# Mutating a minibinder against a DUF7448 domain-containing protein

The target is a DUF7448 domain-containing protein: MYKHASISDLLGKTIKQITGLEAGSDSVDFECEDGSLFRMYHQQDCCESVSINDIEGDTSDLVGQPLVVAEDVSSEDFPAPPGYYVESYTWTFYRLATAKGFVVIRWLGESNGYYSESVDFSRIN

The starting minibinder is: MSPFERLRRRLEARGDPEGIRELEAARARLEARGGLSPEEIEWEVRILEIILEFYREVRERLR

This is the structural model for those sequences.
Amino acid sequence: MYKHASISDLLGKTIKQITGLEAGSDSVDFECEDGSLFRMYHQQDCCESVSINDIEGDTSDLVGQPLVVAEDVSSEDFPAPPGYYVESYTWTFYRLATAKGFVVIRWLGESNGYYSESVDFSRIN
Amino acid sequence: MSPFERLRRRLEARGDPEGIRELEAARARLEARGGLSPEEIEWEVRILEIILEFYREVRERLR
């Protein structure tokens, strides 16, 4: 049973384990020490492509200490992907930080304009 | 002039030594990956500029 959540629901939580946080992934699980489990993902409609494009920072910095920054920004104003034509695209940046360091996760969603390009975030337990 | 040098000059002009360190770390990672066309490098540097601004905003908030 998925319940829609905000990335800011991670603020103050200590992450115990992250699964699937890598370029090319379309689903990431955040298991927190309090037992809560969150999923950052895209629910596929059909023919769109939405996945992690790249990650900046050391992702091990997100584990073992409370998050002090947990925010997202989405925009079509960021530059289009190079080297090919895409009819519609959306960038979503997550910025996460603990006292150890900062990580930015950038997602790229691409479609013909008829499908969702967004990133979903849910509590899954 | 390389896209990295253009970005570095802007960071120097605004006195952003932490941004310069982050730029050089990102440059090293991208160069180790290799195989990027000039167009791809221009694009990665533009994205990197956005990410460096995110880091700057967070540093100021936590100061």

Nothing here has been assayed, so every structure and every effect on binding is a model's prediction.

Candidate 1. E57Y with V58W yields a binder predicted to grip the target less firmly than the starting design, which remains the template (the best design so far, on which each candidate is built). In the template, E57 forms a salt bridge with target R95, and V58 rests against target V69 and F102. The mutant cannot be placed reliably, but lost charge pairing and crowding by tryptophan are both plausible causes.

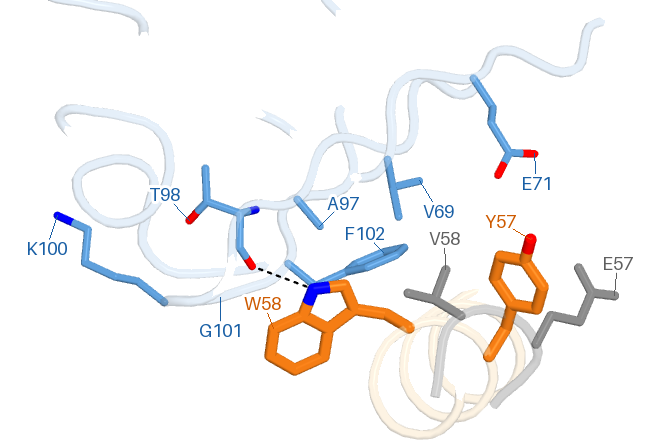
V58W and E57Y near target V69, E71 and F102, with old side chains in gray, new ones in orange and target residues in blue. Throughout, dashed lines are the polar contacts of just the one model drawn; a bond that most other predictions lack is treated as absent in the text.

Candidate 2. With R29P, W43Y and E57K, binding is expected to suffer. The binder's R29 pairs with target D54 and E56, while its W43 lies against target W91 and the A80–P82 loop, hydrogen bonding to the P79 and A80 backbone. The new arrangement is uncertain. Proline may distort binder helix 2, tyrosine may fit the loop less well, and lysine may repel target R95.

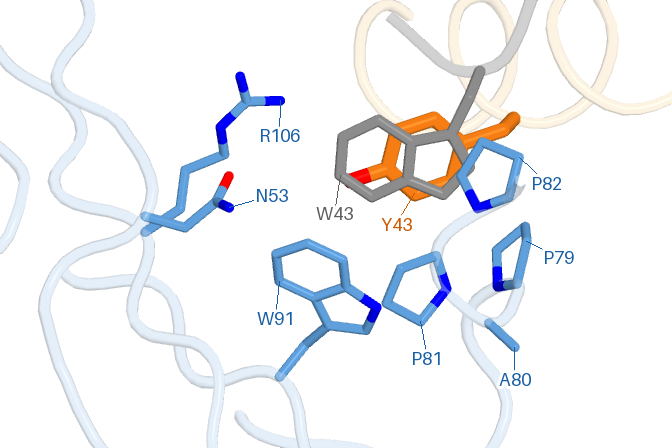
W43Y beside target P79, A80, P81, P82 and W91.

Candidate 3. The predicted affinity of the F54R, V58A variant comes out behind the template's. The binder's F54 normally sits among target F93, R95 and V104. No dependable complex emerges, though arginine would bring a charge into a largely hydrophobic patch, beside another arginine. The part played by V58A cannot be separated out.

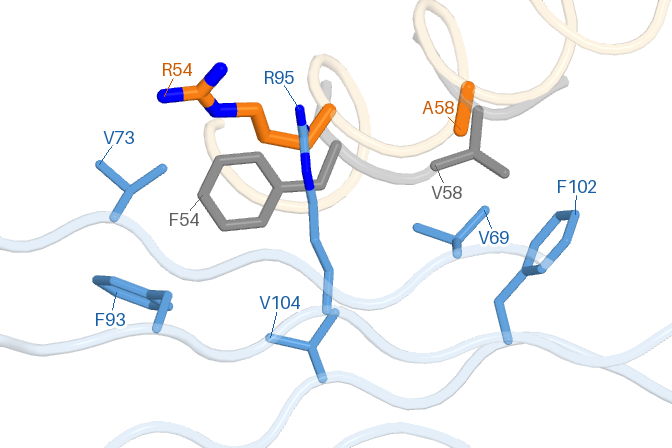
F54R and V58A laid onto the template's pose, near target V69, F93, R95 and F102.

Candidate 4. Adding W43Y, R46M and R61N is predicted to weaken binding. In the template, W43 and R46 meet the target loop around P79, and R61 forms a salt bridge with target E71. The model does not settle on a placement, but a smaller ring and a neutral asparagine could loosen both ends of binder helix 3.

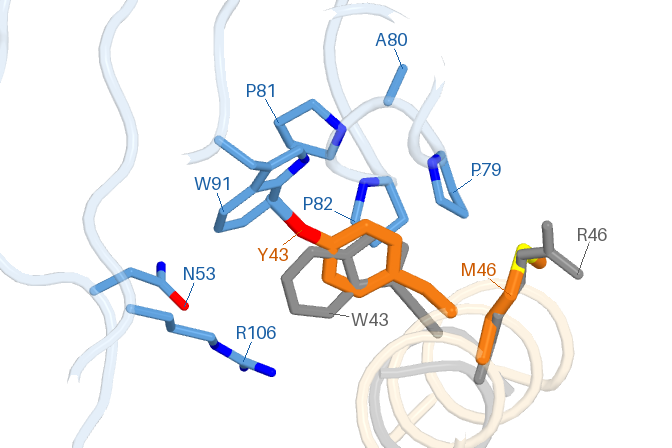
W43Y and R46M by the target's P79–P82 loop and W91.

Candidate 5. The pair F54D and L62Y underperforms the template in the model. Both change hydrophobic contacts, F54's with target F93 and V104, and L62's with target V68 and F102. Their new surroundings are unresolved, although burying aspartate where phenylalanine sat would probably be costly.

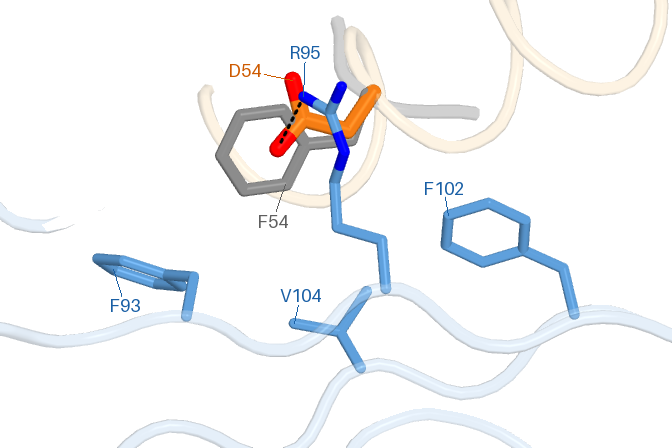
F54D among target F93, R95, F102 and V104.

Candidate 6. R29V, E39Y and I51W yield a binder with a far weaker predicted grip. In the template, E39 touches target P82, and I51 lies against target E56 and V104. There is no trustworthy mutant structure to inspect, but valine cannot keep R29's salt bridges, and tryptophan may be too bulky for position 51.

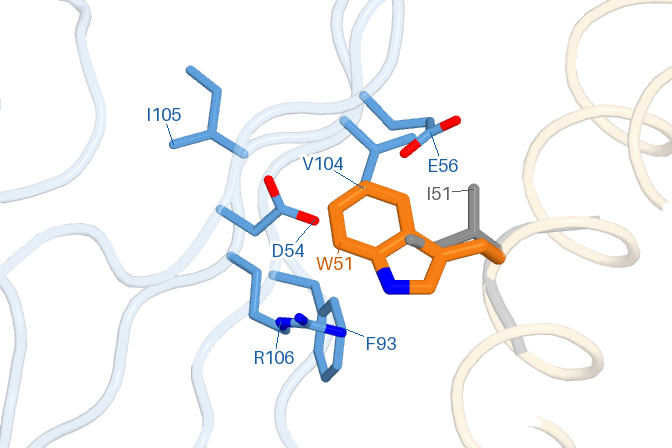
I51W near target E56, F93, V104 and R106.

Candidate 7. Making R29Y, R33H and Y55R would probably compromise binding, according to the model. The binder's R33 only grazes target D54, whereas its Y55 covers target F102 and V104. The mutant's position is unclear. Possible costs are removing positive charge near target D54 and E56 and adding it over a hydrophobic surface.

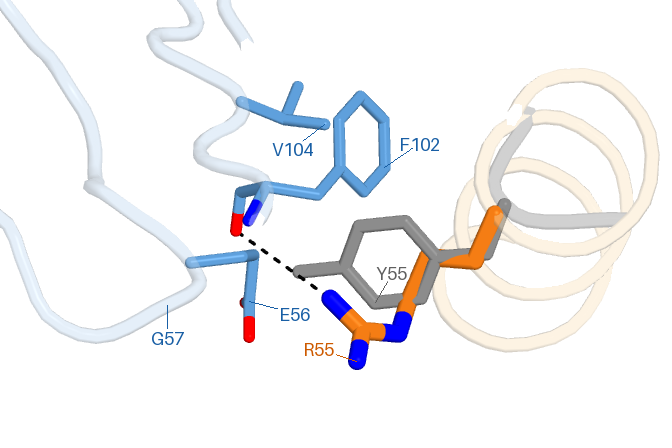
Y55R beside target E56, G57, F102 and V104.

Candidate 8. The R33Y, W43L, R46Y variant trails the template in computed affinity. Its contacts cannot be assigned with confidence. Leucine has neither the broad ring nor the side-chain hydrogen bond donor that W43 offers the target's proline-rich loop, so it is a reasonable suspect, though both arginine replacements may contribute.

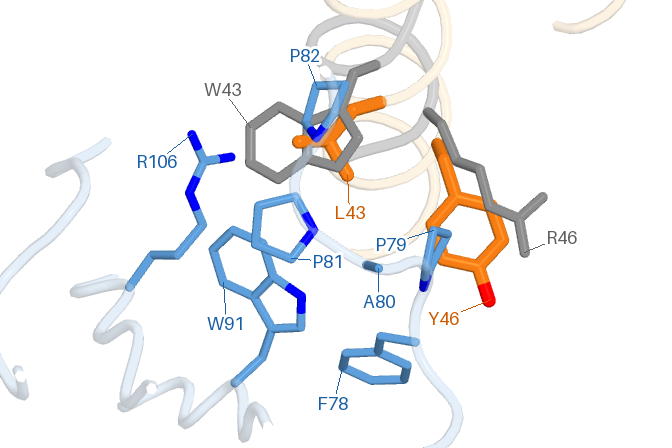
W43L and R46Y near target F78, the P79–P82 loop and W91.

Candidate 9. Adding E39R, E44D and L62Y is expected to make binding much weaker. The template's E44 pairs with target R106 while lying near the like-charged target D54. A shorter aspartate might upset that balance, and tyrosine might fit poorly by target V68 and F102. Without a reliable complex, the size of the drop goes unexplained.

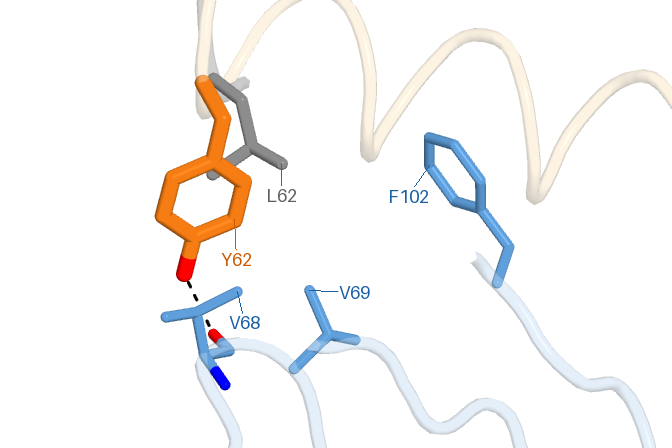
L62Y next to target V68, V69 and F102.

Candidate 10. The pair E39V and Y55L roughly matches the template in predicted binding and is not carried forward. V39 gives up the contact with target P82, while L55 still reaches target F102 and V104. This suggests that neither the glutamate at 39 nor an aromatic ring at 55 is essential.

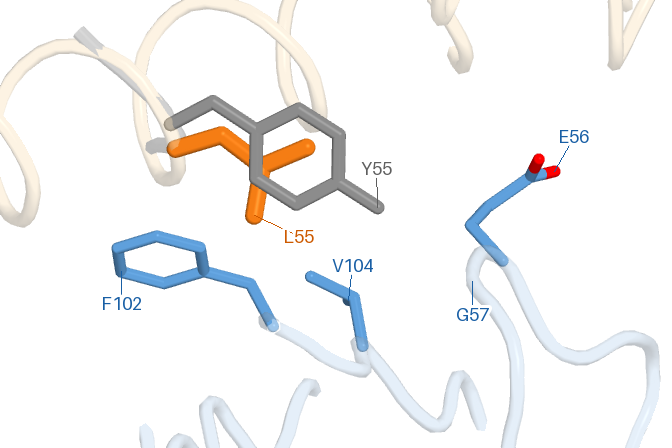
Y55L near target E56, G57, F102 and V104.

Candidate 11. R33A, E39K and I47F give a binder modelled to hold the target less firmly. The template's I47 nestles among target P79, F93 and R106. A rigid phenyl ring may not suit that space, but the mutant's placement is doubtful and the two charge changes could also matter.

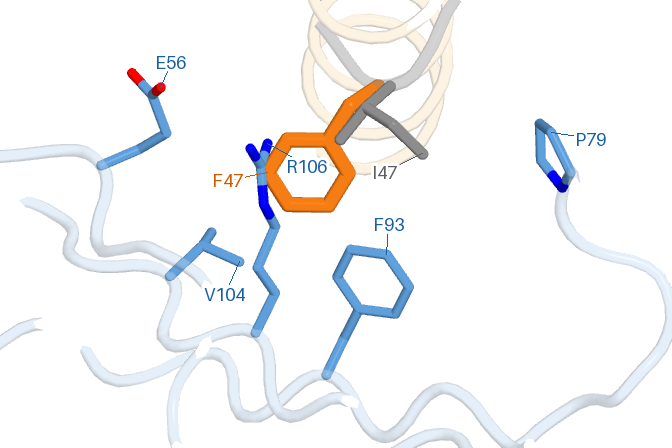
I47F laid onto the template's pose, among target P79, F93 and R106.

Candidate 12. With E18W and I51S, predicted binding improves greatly, and this becomes the template. Where I51 leaned on target E56 and V104, S51 hydrogen bonds to target E56 and R106, so a small polar group seems to suit these charged neighbours. The binder's E22 and R29 gain hydrogen bonds to the target backbone at G57 and I55, respectively, while its E44 loses the salt bridge to target R106. Position 18 makes no lasting contact before or after, which points toward serine, though neither mutation is tested alone.

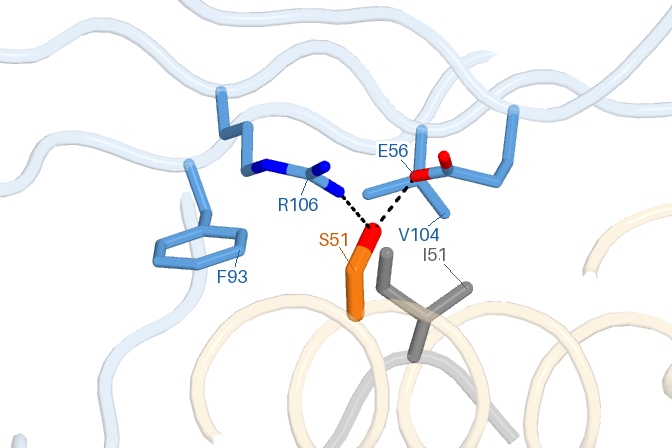
I51S among target E56, F93, V104 and R106.

Candidate 13. The predicted affinity of the S51L, F54Y, Y55F variant falls far behind the new template's. The binder shifts on the target: L51 meets target F78 and F93 in place of serine's hydrogen bonding partners, Y54 keeps only target V73, and F55 moves from target F102 and V104 toward E71–V73 and R95. Losing the polar link at 51 may help the helix slip.

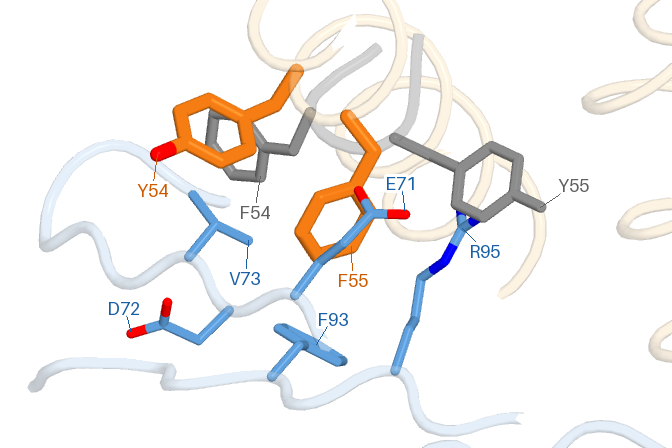
Y55F and F54Y near target E71, V73, F93 and R95, with the old binder laid onto the new pose.

Candidate 14. Adding A25K, Y55A and V58A is predicted to tighten binding, and all three enter the template. K25, at a previously noncontacting position, just brushes target G57. A55 retains little of tyrosine's contact with target F102 and V104, while A58 keeps target R95 and F102 and adds V69. The binder's W18 now reaches target E56 and F102, and its I50 reaches target F93, although S51 and F54 lose some packing. The smaller side chains may give their neighbours room to settle.

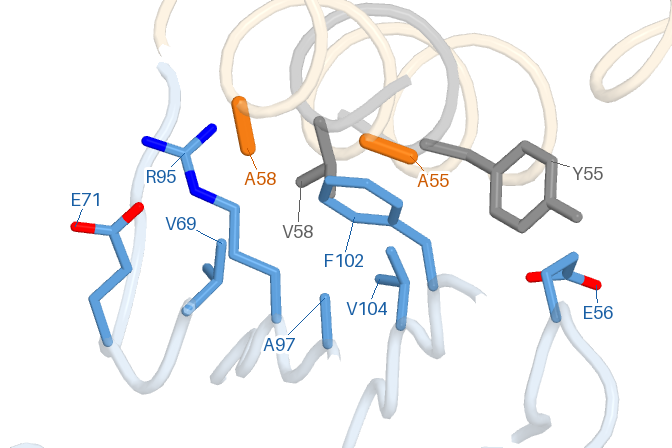
V58A and Y55A facing target V69, R95, F102 and V104.

Candidate 15. The set I50L, L52Y and A55Y badly underperforms the template in the model. I50 touches target F78, P79 and F93, but L50 keeps only F78. Position 52 still only skims target E56, and the restored Y55 meets target F102. The salt bridge between binder E57 and target R95 also disappears, suggesting that the changed shapes disturb how the helix sits.

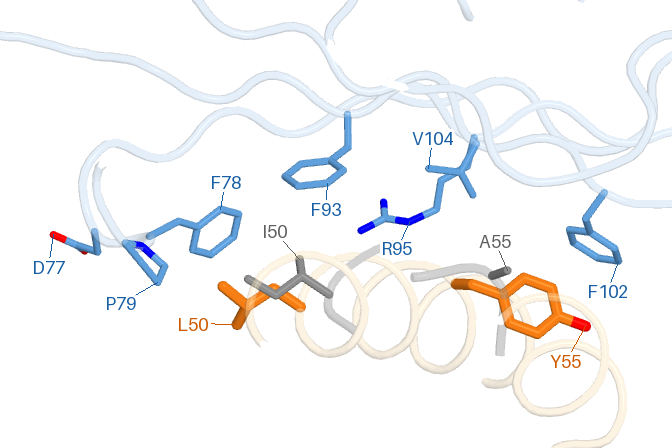
I50L and A55Y near target F78, P79, F93 and F102.

Candidate 16. I47R with S51I yields a binder expected to grip far less firmly. In the template, I47 fits against target P79, W91 and R106, and S51 hydrogen bonds to that same R106. The mutant has no convincing docked arrangement, but arginine could repel R106, and isoleucine's side chain cannot make the hydrogen bond.

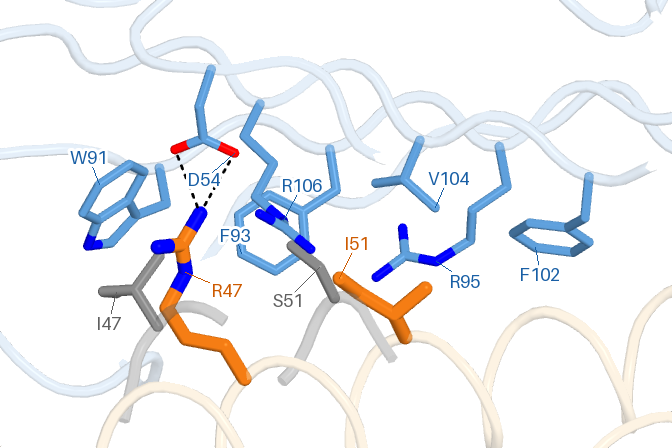
I47R and S51I by target W91, F93, V104 and R106.

Candidate 17. With L48K, I50F and A58T, modelled binding is severely compromised. K48 adds salt bridges with target D54 and E56 to leucine's simple contact with E56, but lies near the positive target R106. T58 gains a hydrogen bond to target R95. Meanwhile, binder positions 47 and 50 both lose target P79, and R29 loses its salt bridge to target E56. The new polar contacts apparently fail to repay those losses.

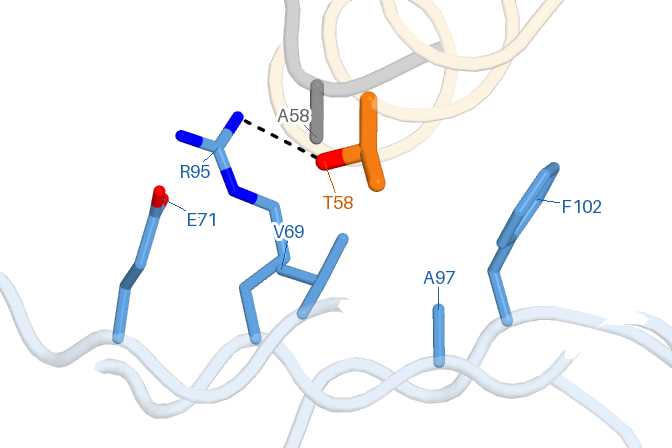
A58T among target V69, E71, R95 and F102.

Candidate 18. The E57D, L62Q variant comes out far behind the template in predicted affinity. D57 keeps the charge but hardly reaches target R95, so the salt bridge is lost. Q62 stays against target V69 but gives up leucine's contact with target F102. Both reach and hydrophobic character may matter at this end of the helix.

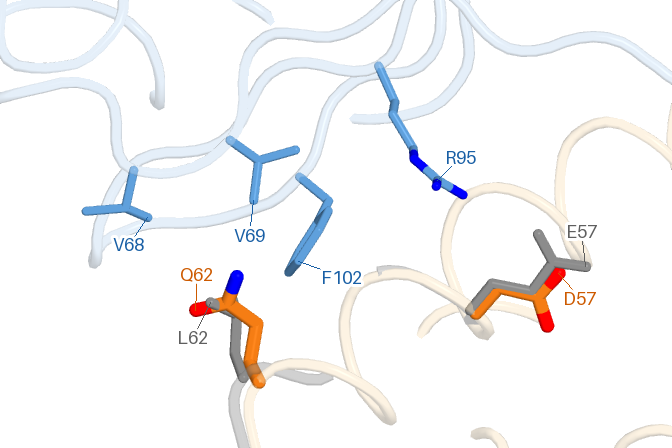
L62Q and E57D near target V68, V69, R95 and F102.

Candidate 19. Adding R29K, I47K and F54W is predicted to weaken binding sharply. K29 keeps neither of arginine's salt bridges to target D54 and E56. K47 pairs with target D54 but leaves P79 and W91, while W54 trades target F78 for V104. The binder's W18 and E22 also lose target E56, which suggests that helix 2 is less well anchored.

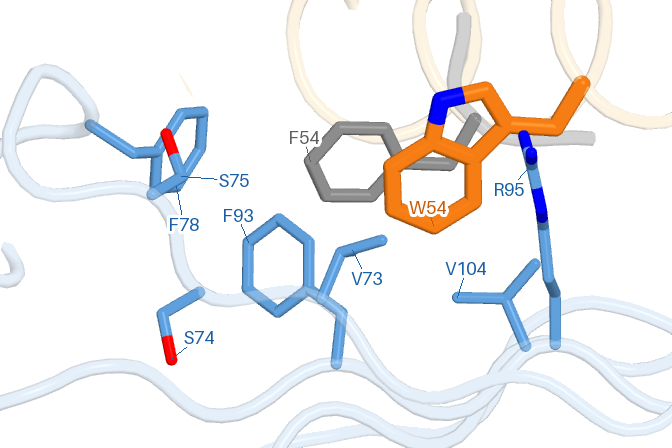
F54W among target V73, F78, F93, R95 and V104.

The best design overall is candidate 14, which carries E18W, A25K, I51S, Y55A and V58A. Its interface is modelled with confidence, and it is predicted to bind far better than the starting design.

Its sequence is: MSPFERLRRRLEARGDPWGIRELEKARARLEARGGLSPEEIEWEVRILEISLEFAREARERLR

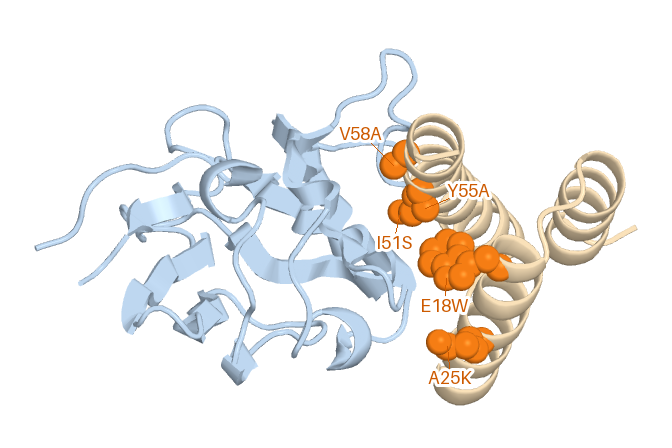
The whole final complex, with the target in pale blue, the binder in pale orange and side chains that differ from the start as orange spheres.

What does this target want from a binder? Since the mutations come in groups, preferences at single positions are inferences. The predictions favor a hydrophobic stripe along binder helix 3: tryptophan at 43 for the target's P79–P82 loop, isoleucines at 47 and 50 around target P79, phenylalanine at 54 by target F93, and leucine at 62 by target V69 and F102. On helix 2, tryptophan at 18 can also reach target F102.

Around that stripe, they favor long charged side chains, with R29 pairing with target D54 and E56, E57 with target R95, and R61 with target E71. Elsewhere they favor small residues: serine at 51 to hydrogen bond with target R106, and alanines together at 55 and 58 in a binder that already has W18 and S51. They argue against charges at 47 or 54, large hydrophobic groups at 51, smaller replacements for W43, and new contacts that come at the expense of the salt bridges from R29 and E57.